Engineer: The target is the metal-binding protein SmbP from Nitrospirota: MRSYTLYILGISFSALLMAEGTQAGPLESTDHPHEESVSAVHEAEHEVDHAWEVYHRAALGGTVASPKLQAKIEEHLHQARTLITQAQEAADQGDTDQVERLVKQVRTHTIHAIEGSKESKQ

The starting binder is a nanobody: QVQLVESGGGLVQAGDSLRLSCAASGRDFSEYQEGWFRQAPGKERERVASIDTTKGSPDYADSVKGRFTISRDNAKRTLYLQMNTLKPEDTAVYYCAADAKGQPLYWGQGTQVTVSS

Where is the site?

Analyst: It is mostly helical, taking in target residues D49, W52, E53, Y55, H56, R57, A59, L60, G61, P67, Q70, E74, H78 and R81, plus G62 and A65 in loops. All structures and outcomes here are computed predictions, not measurements. Numbering runs sequentially along each chain, not by an antibody scheme. Each mutant is built on the best design so far, the baseline, and replaces it only by improving on it.

Engineer: Take Q33R in CDR1. The starting design has no reliable pose, so the glutamine's contacts are unknown. Is this mutant predicted to be an improvement?

Analyst: Yes, an improvement, and it becomes the baseline. R33 forms a salt bridge with target E53 and rests against L60, though it lies near the positive R57. Arginine's reach and charge probably help settle the binder in one position.

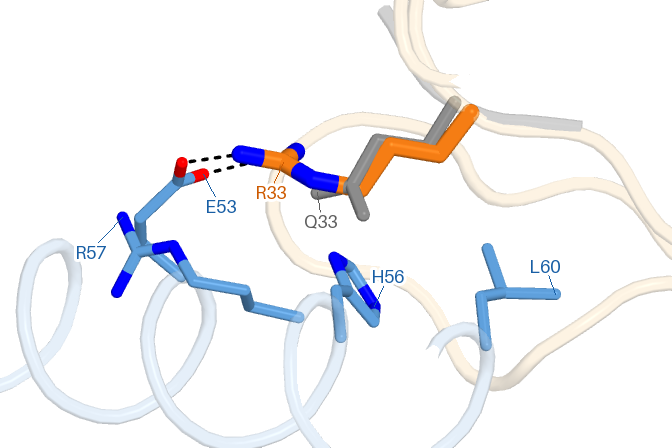
Q33R, with the old side chain gray, the new one orange, and target E53, H56, R57 and L60 blue. Here and below, any dashes link polar atoms that lie close in one sampled model; the discussion ignores those that don't recur across predictions.

Engineer: In CDR2, S50 hydrogen-bonds to the backbone of target L60. Does S50G weaken or strengthen the predicted grip?

Analyst: It weakens it, and no dependable pose remains. Glycine has no hydroxyl, so the lost hydrogen bond is the likely cause.

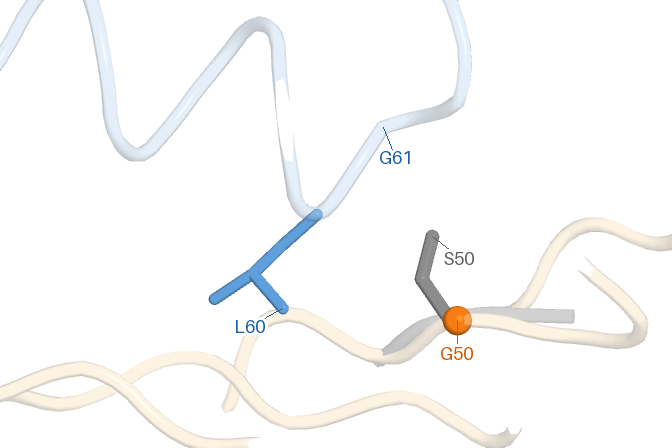
S50G beside target L60 and G61.

Engineer: Q103S changes a CDR3 residue with a backbone hydrogen bond to target H56. Claim: this mutant is a better binder. Agree or disagree?

Analyst: Disagree; it is predicted to bind worse, and its placement becomes uncertain. Serine could make the same backbone bond, so the contacts don't explain the loss.

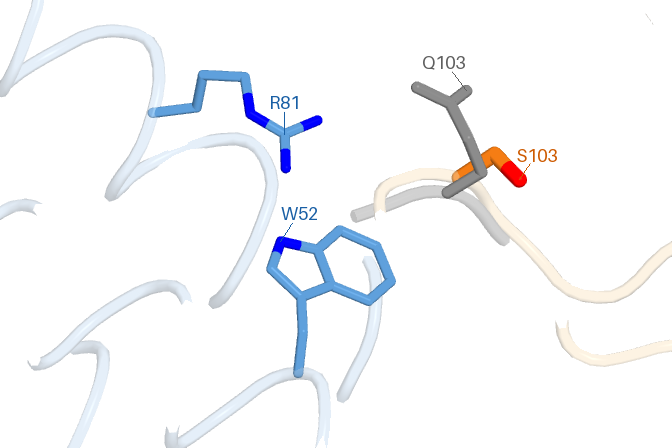
Q103S laid onto the earlier pose, with target W52 and R81.

Engineer: P104, also in CDR3, sits against target W52, E74 and H78. Is P104Y expected to improve on the baseline?

Analyst: No, it is a large step backward, with no settled pose. Tyrosine may be too bulky for the space among those three side chains.

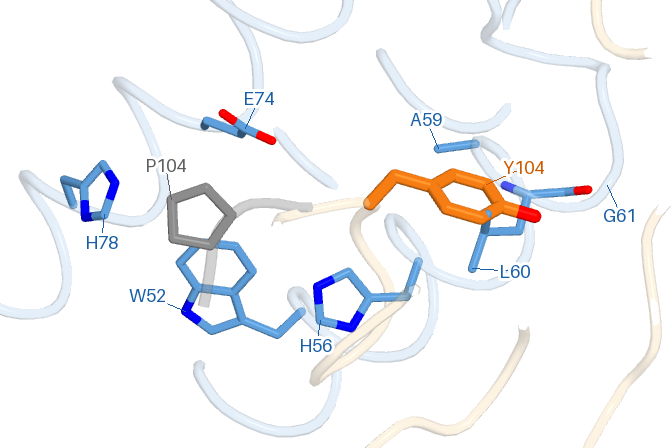
P104Y overlaid on the earlier pose, with target residues including W52, E74 and H78.

Engineer: In Y32T/D99A, Y32 of CDR1 has no consistent target contact, while D99 of CDR3 lies against target H56 and L60. Does the pair loosen or tighten the modelled grip?

Analyst: It tightens it, and both edits join Q33R in the baseline. T32 also lacks a steady contact, and A99 touches only H56. Elsewhere, binder S50 gains packing against target L60, and binder L105 against target Y55. Removing a charge beside the hydrophobic L60 may help, but neither edit can be credited alone.

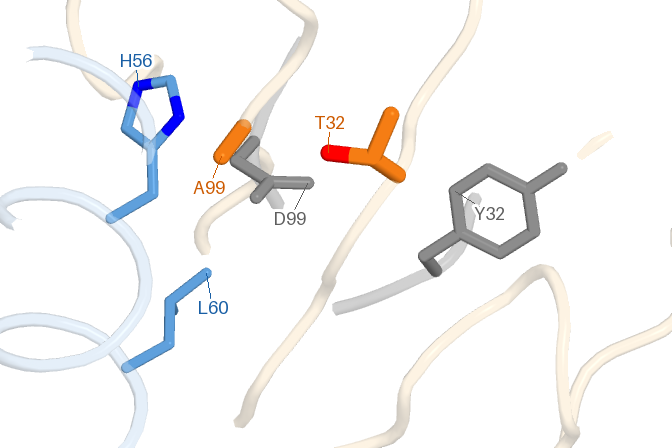
Y32T/D99A with target H56 and L60.

Engineer: G35 in CDR1 grazes target L60, while S50 both touches that leucine and bonds to its backbone. Claim: G35K/S50G binds better. Agree?

Analyst: Disagree; predicted binding is far worse, without a trustworthy pose. S50G already hurts alone, and a long, charged lysine beside L60 may add to the damage.

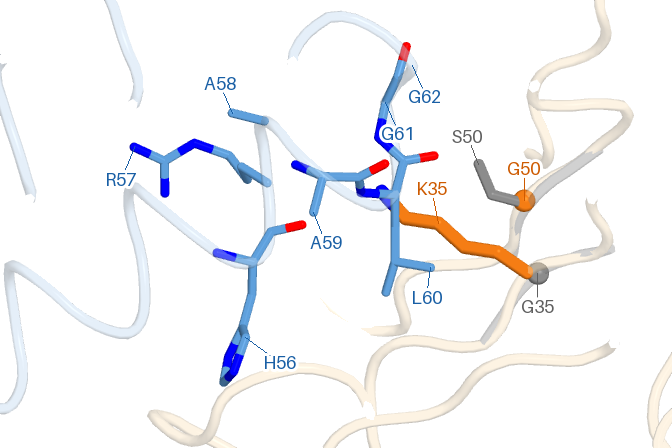
G35K/S50G laid onto the earlier pose, with target H56 through G62.

Engineer: A99H/L105R alters CDR3. A99 touches target H56, and L105 lies against target Y55 and L60, with a backbone hydrogen bond to E74. Is an improvement predicted?

Analyst: No, a large step backward, and the binder has no clear placement. Histidine could crowd H56, and arginine could put a charge where leucine covers a hydrophobic patch. Their effects can't be separated.

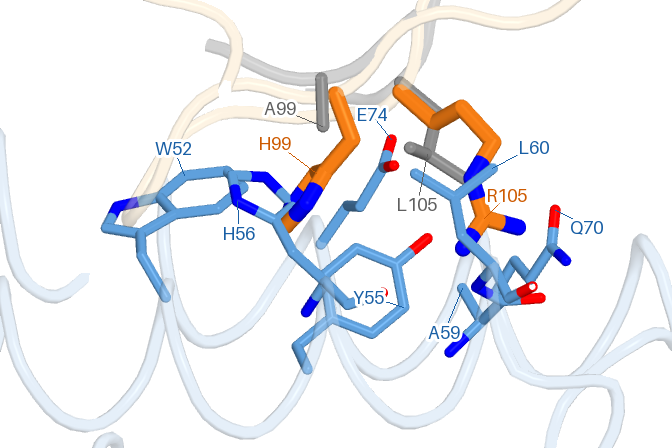
A99H/L105R on the earlier pose, with target residues including Y55, H56, L60 and E74.

Engineer: In this baseline, R33 leans on target L60 and on R57, despite the shared charge. G102 in CDR3 has a backbone hydrogen bond to target R81. Does R33E/G102F weaken or strengthen the predicted hold?

Analyst: It weakens it greatly. E33 keeps only L60, while F102 retains the R81 bond and adds contact with target D49 and W52. Binder L105 loses target Y55. Glutamate may be unwelcome near target E53, or phenylalanine may distort the loop.

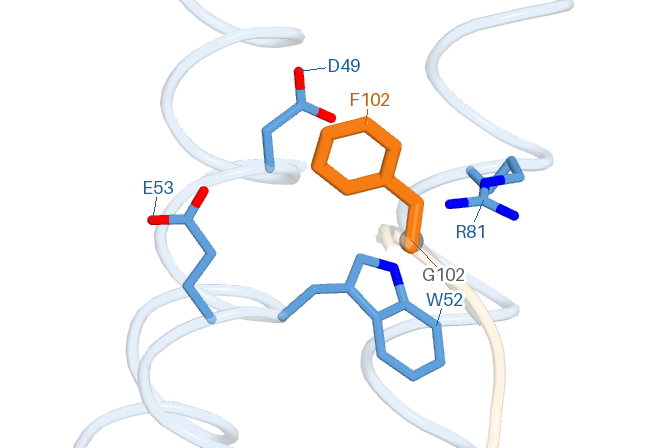
G102F with target D49, W52, E53 and R81.

Engineer: Q103W replaces the glutamine whose backbone bonds to target H56. Claim: this mutant binds better. Agree or disagree?

Analyst: Disagree; it is predicted to be about equal, so Q103 stays. W103 keeps that bond, which plausibly explains the tolerance, although binder L105 loses its contact with target Y55.

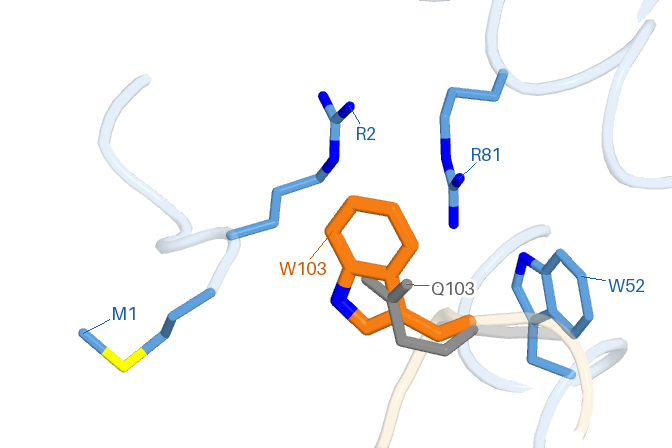
Q103W with target M1, R2, W52 and R81.

Engineer: R33Y/G35D changes the arginine lying against target R57 and L60, and the glycine that skims L60. Is it predicted to beat the baseline?

Analyst: No, it falls far behind and has no reliable pose. Losing arginine's charge and placing an aspartate beside a leucine are both plausible causes.

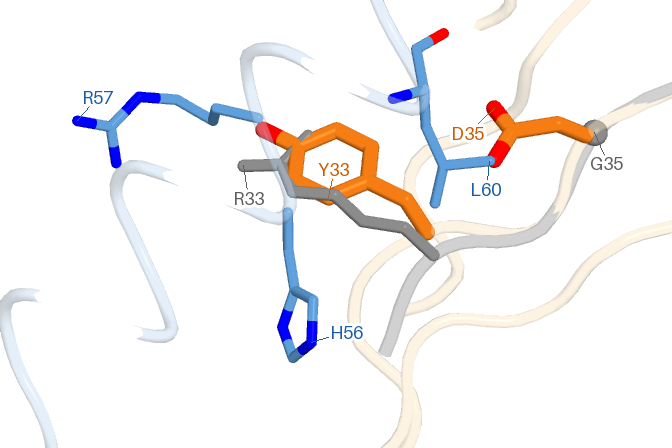
R33Y/G35D laid onto the earlier pose, with target H56, R57 and L60.

Engineer: R33L/P104I replaces that same arginine, along with the proline against target W52, E74 and H78. Is the computed grip weaker or stronger?

Analyst: Much weaker, with the pose unresolved. Leucine cannot form a salt bridge, and branched isoleucine may fit poorly in the proline's place. Either or both could be responsible.

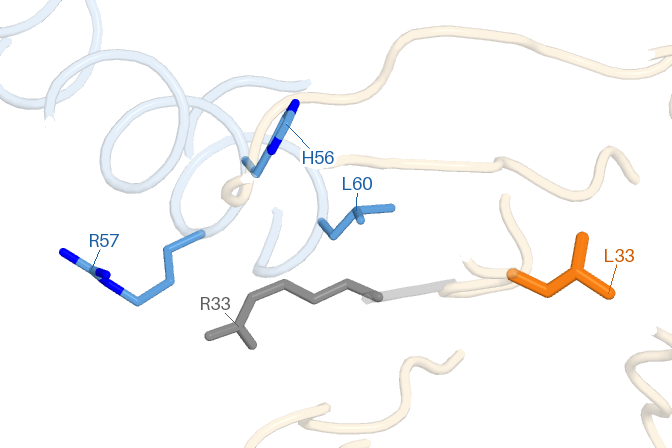
R33L overlaid on the earlier pose, with target H56, R57 and L60.

Engineer: P104S changes only the proline beside target W52, E74 and H78. Claim: it makes a better binder. Agree?

Analyst: Agree, it is predicted to bind far better, and P104S enters the baseline. S104 hydrogen-bonds to both E74 and H78. Proline can only rest against these polar side chains, whereas serine offers a hydroxyl and a free backbone NH. Being both small and polar seems to be what suits this spot.

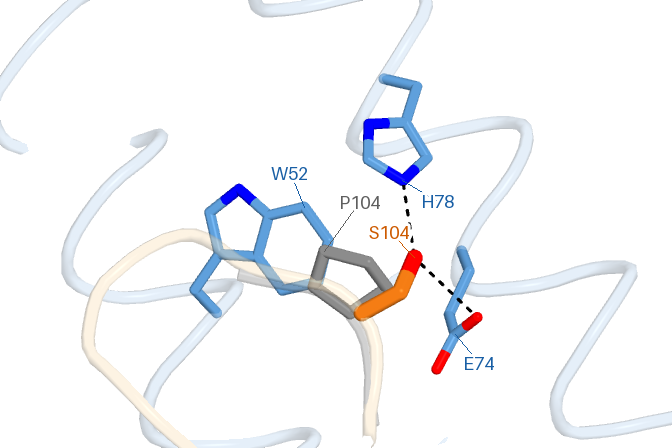
P104S with target W52, E74 and H78.

Engineer: S104R replaces the serine bonded to target E74 and H78. Is that a predicted improvement?

Analyst: No, a step backward. R104 lies against target W52 and E74 with neither hydrogen bond, and makes no salt bridge despite the nearby acid. Binder R33 gains contact with target H56, but the added packing apparently cannot replace those bonds.

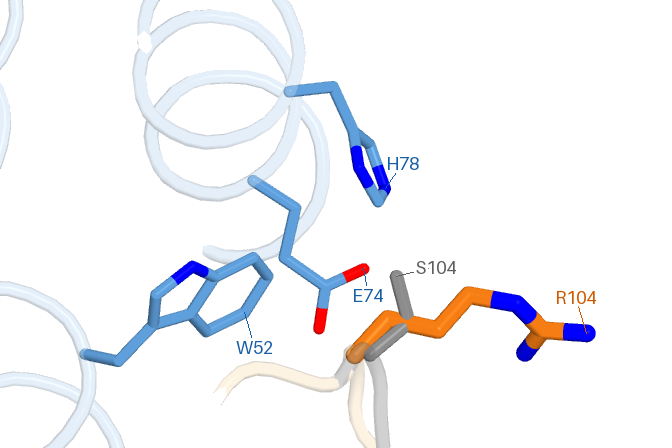
S104R with target W52, E74 and H78.

Engineer: With S104 in place, Q103 still has its backbone bond to target H56. Does Q103W weaken or strengthen the modelled grip here?

Analyst: Neither, it is essentially unchanged, and the baseline stands. W103 keeps the bond and adds contact with target H78 and R81, while binder G102 gains a backbone hydrogen bond to target W52. More contacts need not mean better predicted binding.

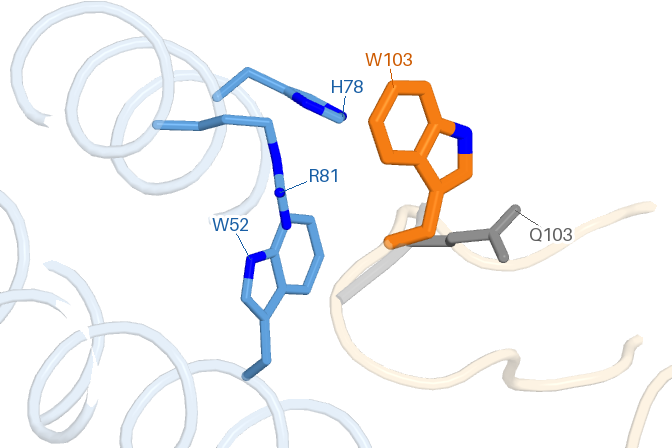
Q103W with target W52, H78 and R81.

Engineer: A100 in CDR3 only brushes target H56, the partner of Q103's backbone. Claim: A100Q/Q103W binds better. Agree or disagree?

Analyst: Disagree; the prediction is about equal, and neither edit is kept. Q100 hardly reaches H56 either. W103 and G102 make the same contacts as with Q103W alone, and S104 adds packing against target E74. Position 100 appears peripheral.

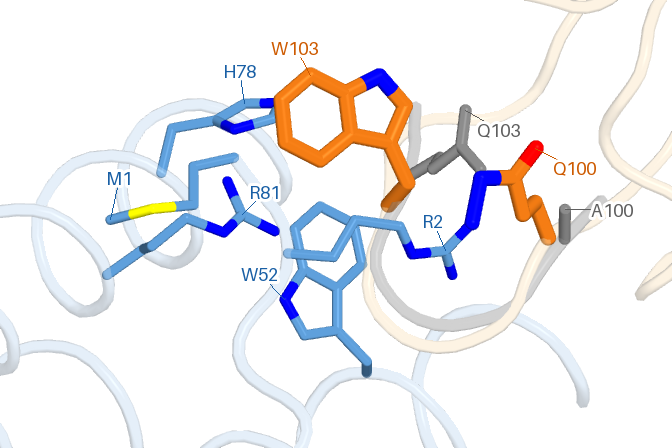
A100Q/Q103W with target M1, R2, W52, H78 and R81.

Engineer: S104G changes the serine that bonds to target E74 and H78. Is it expected to improve on the baseline?

Analyst: No, it is a step backward. G104 makes only faint contact with target W52, E74 and H78. This suggests that small size is not enough, and that serine's hydrogen bonds matter.

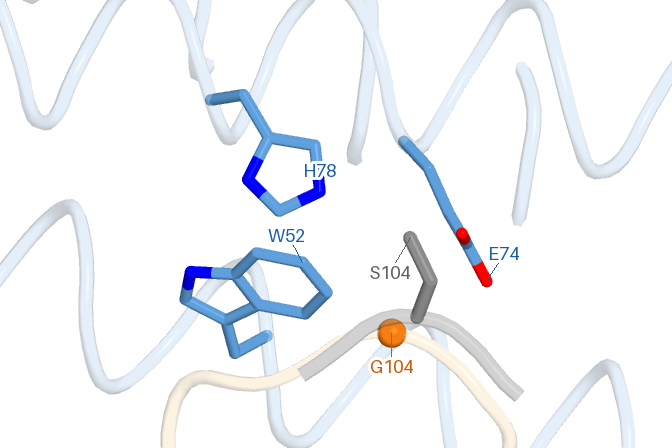
S104G with target W52, E74 and H78.

Engineer: G102 bonds through its backbone to target R81. Does G102H weaken or strengthen the predicted hold?

Analyst: It weakens it. H102 keeps that bond, touches target D49 and W52, and hydrogen-bonds to D49, so the contacts don't account for the decline. The loop may need glycine's backbone freedom, which would also fit the R33E/G102F result.

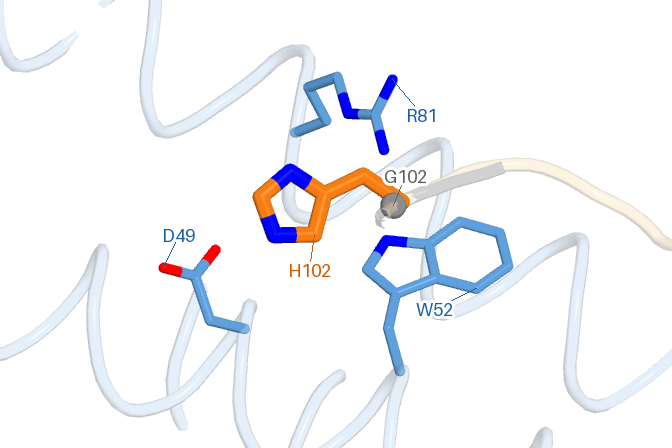
G102H with target D49, W52 and R81.

Engineer: E34 in CDR1 has only glancing contact with target L60. Claim: E34M is a better binder. Agree?

Analyst: Disagree; computed binding is about equal, so E34 stays. M34 is similarly marginal against L60, which suggests that this side chain contributes little to the interface.

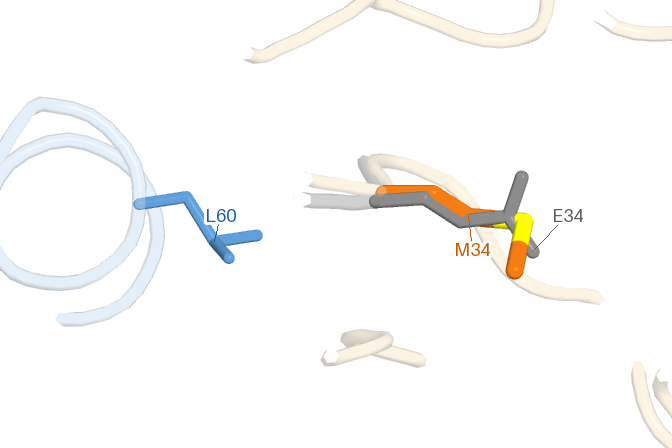
E34M with target L60.

Engineer: Which design is best overall?

Analyst: Y32T/Q33R/D99A/P104S, which has a confidently modelled interface and is predicted to bind far better than the start: QVQLVESGGGLVQAGDSLRLSCAASGRDFSETREGWFRQAPGKERERVASIDTTKGSPDYADSVKGRFTISRDNAKRTLYLQMNTLKPEDTAVYYCAAAAKGQSLYWGQGTQVTVSS

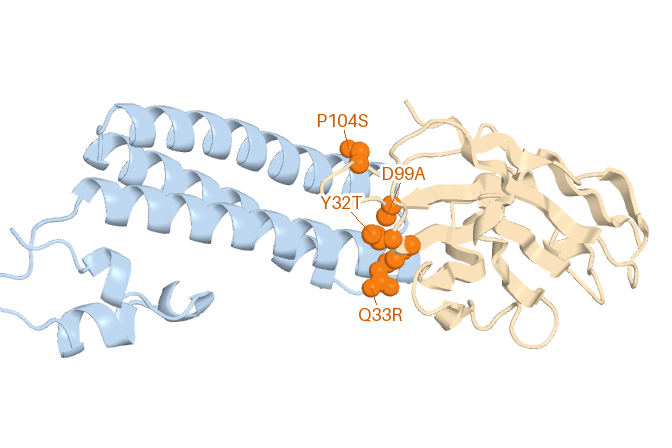
The whole final complex, with the target pale blue, the binder pale orange, and side chains that differ from the start as orange spheres.

Engineer: What does this target want from a binder?

Analyst: The predictions favor a binder that surrounds target L60 and makes well-placed polar bonds nearby. Arginine suits position 33, pairing with target E53 while lying against R57 and L60. Serine suits position 50, bonding to the backbone of target L60, and position 104, bonding to target E74 and H78.

In CDR3, the favored design has a small alanine at 99 against target H56, glycine at 102 with a backbone bond to target R81, and leucine at 105 covering target L60 while its backbone bonds to E74. The evidence for 99 and 105 comes only from paired edits. The framework takes part too, though no edit probes it: binder F37 touches target L60, binder R45 meets target P67 and Q70, and binder R47 lies along target L60 to G62.

Methionine at 34, glutamine at 100 and tryptophan at 103 appear tolerated but bring no gain. The predictions argue against glycine at 50 or 104, serine at 103, and bulky side chains at 102 or 104. Less certainly, since the edits come in pairs, they also argue against replacing R33 or putting charges at 35 and 105, beside target L60.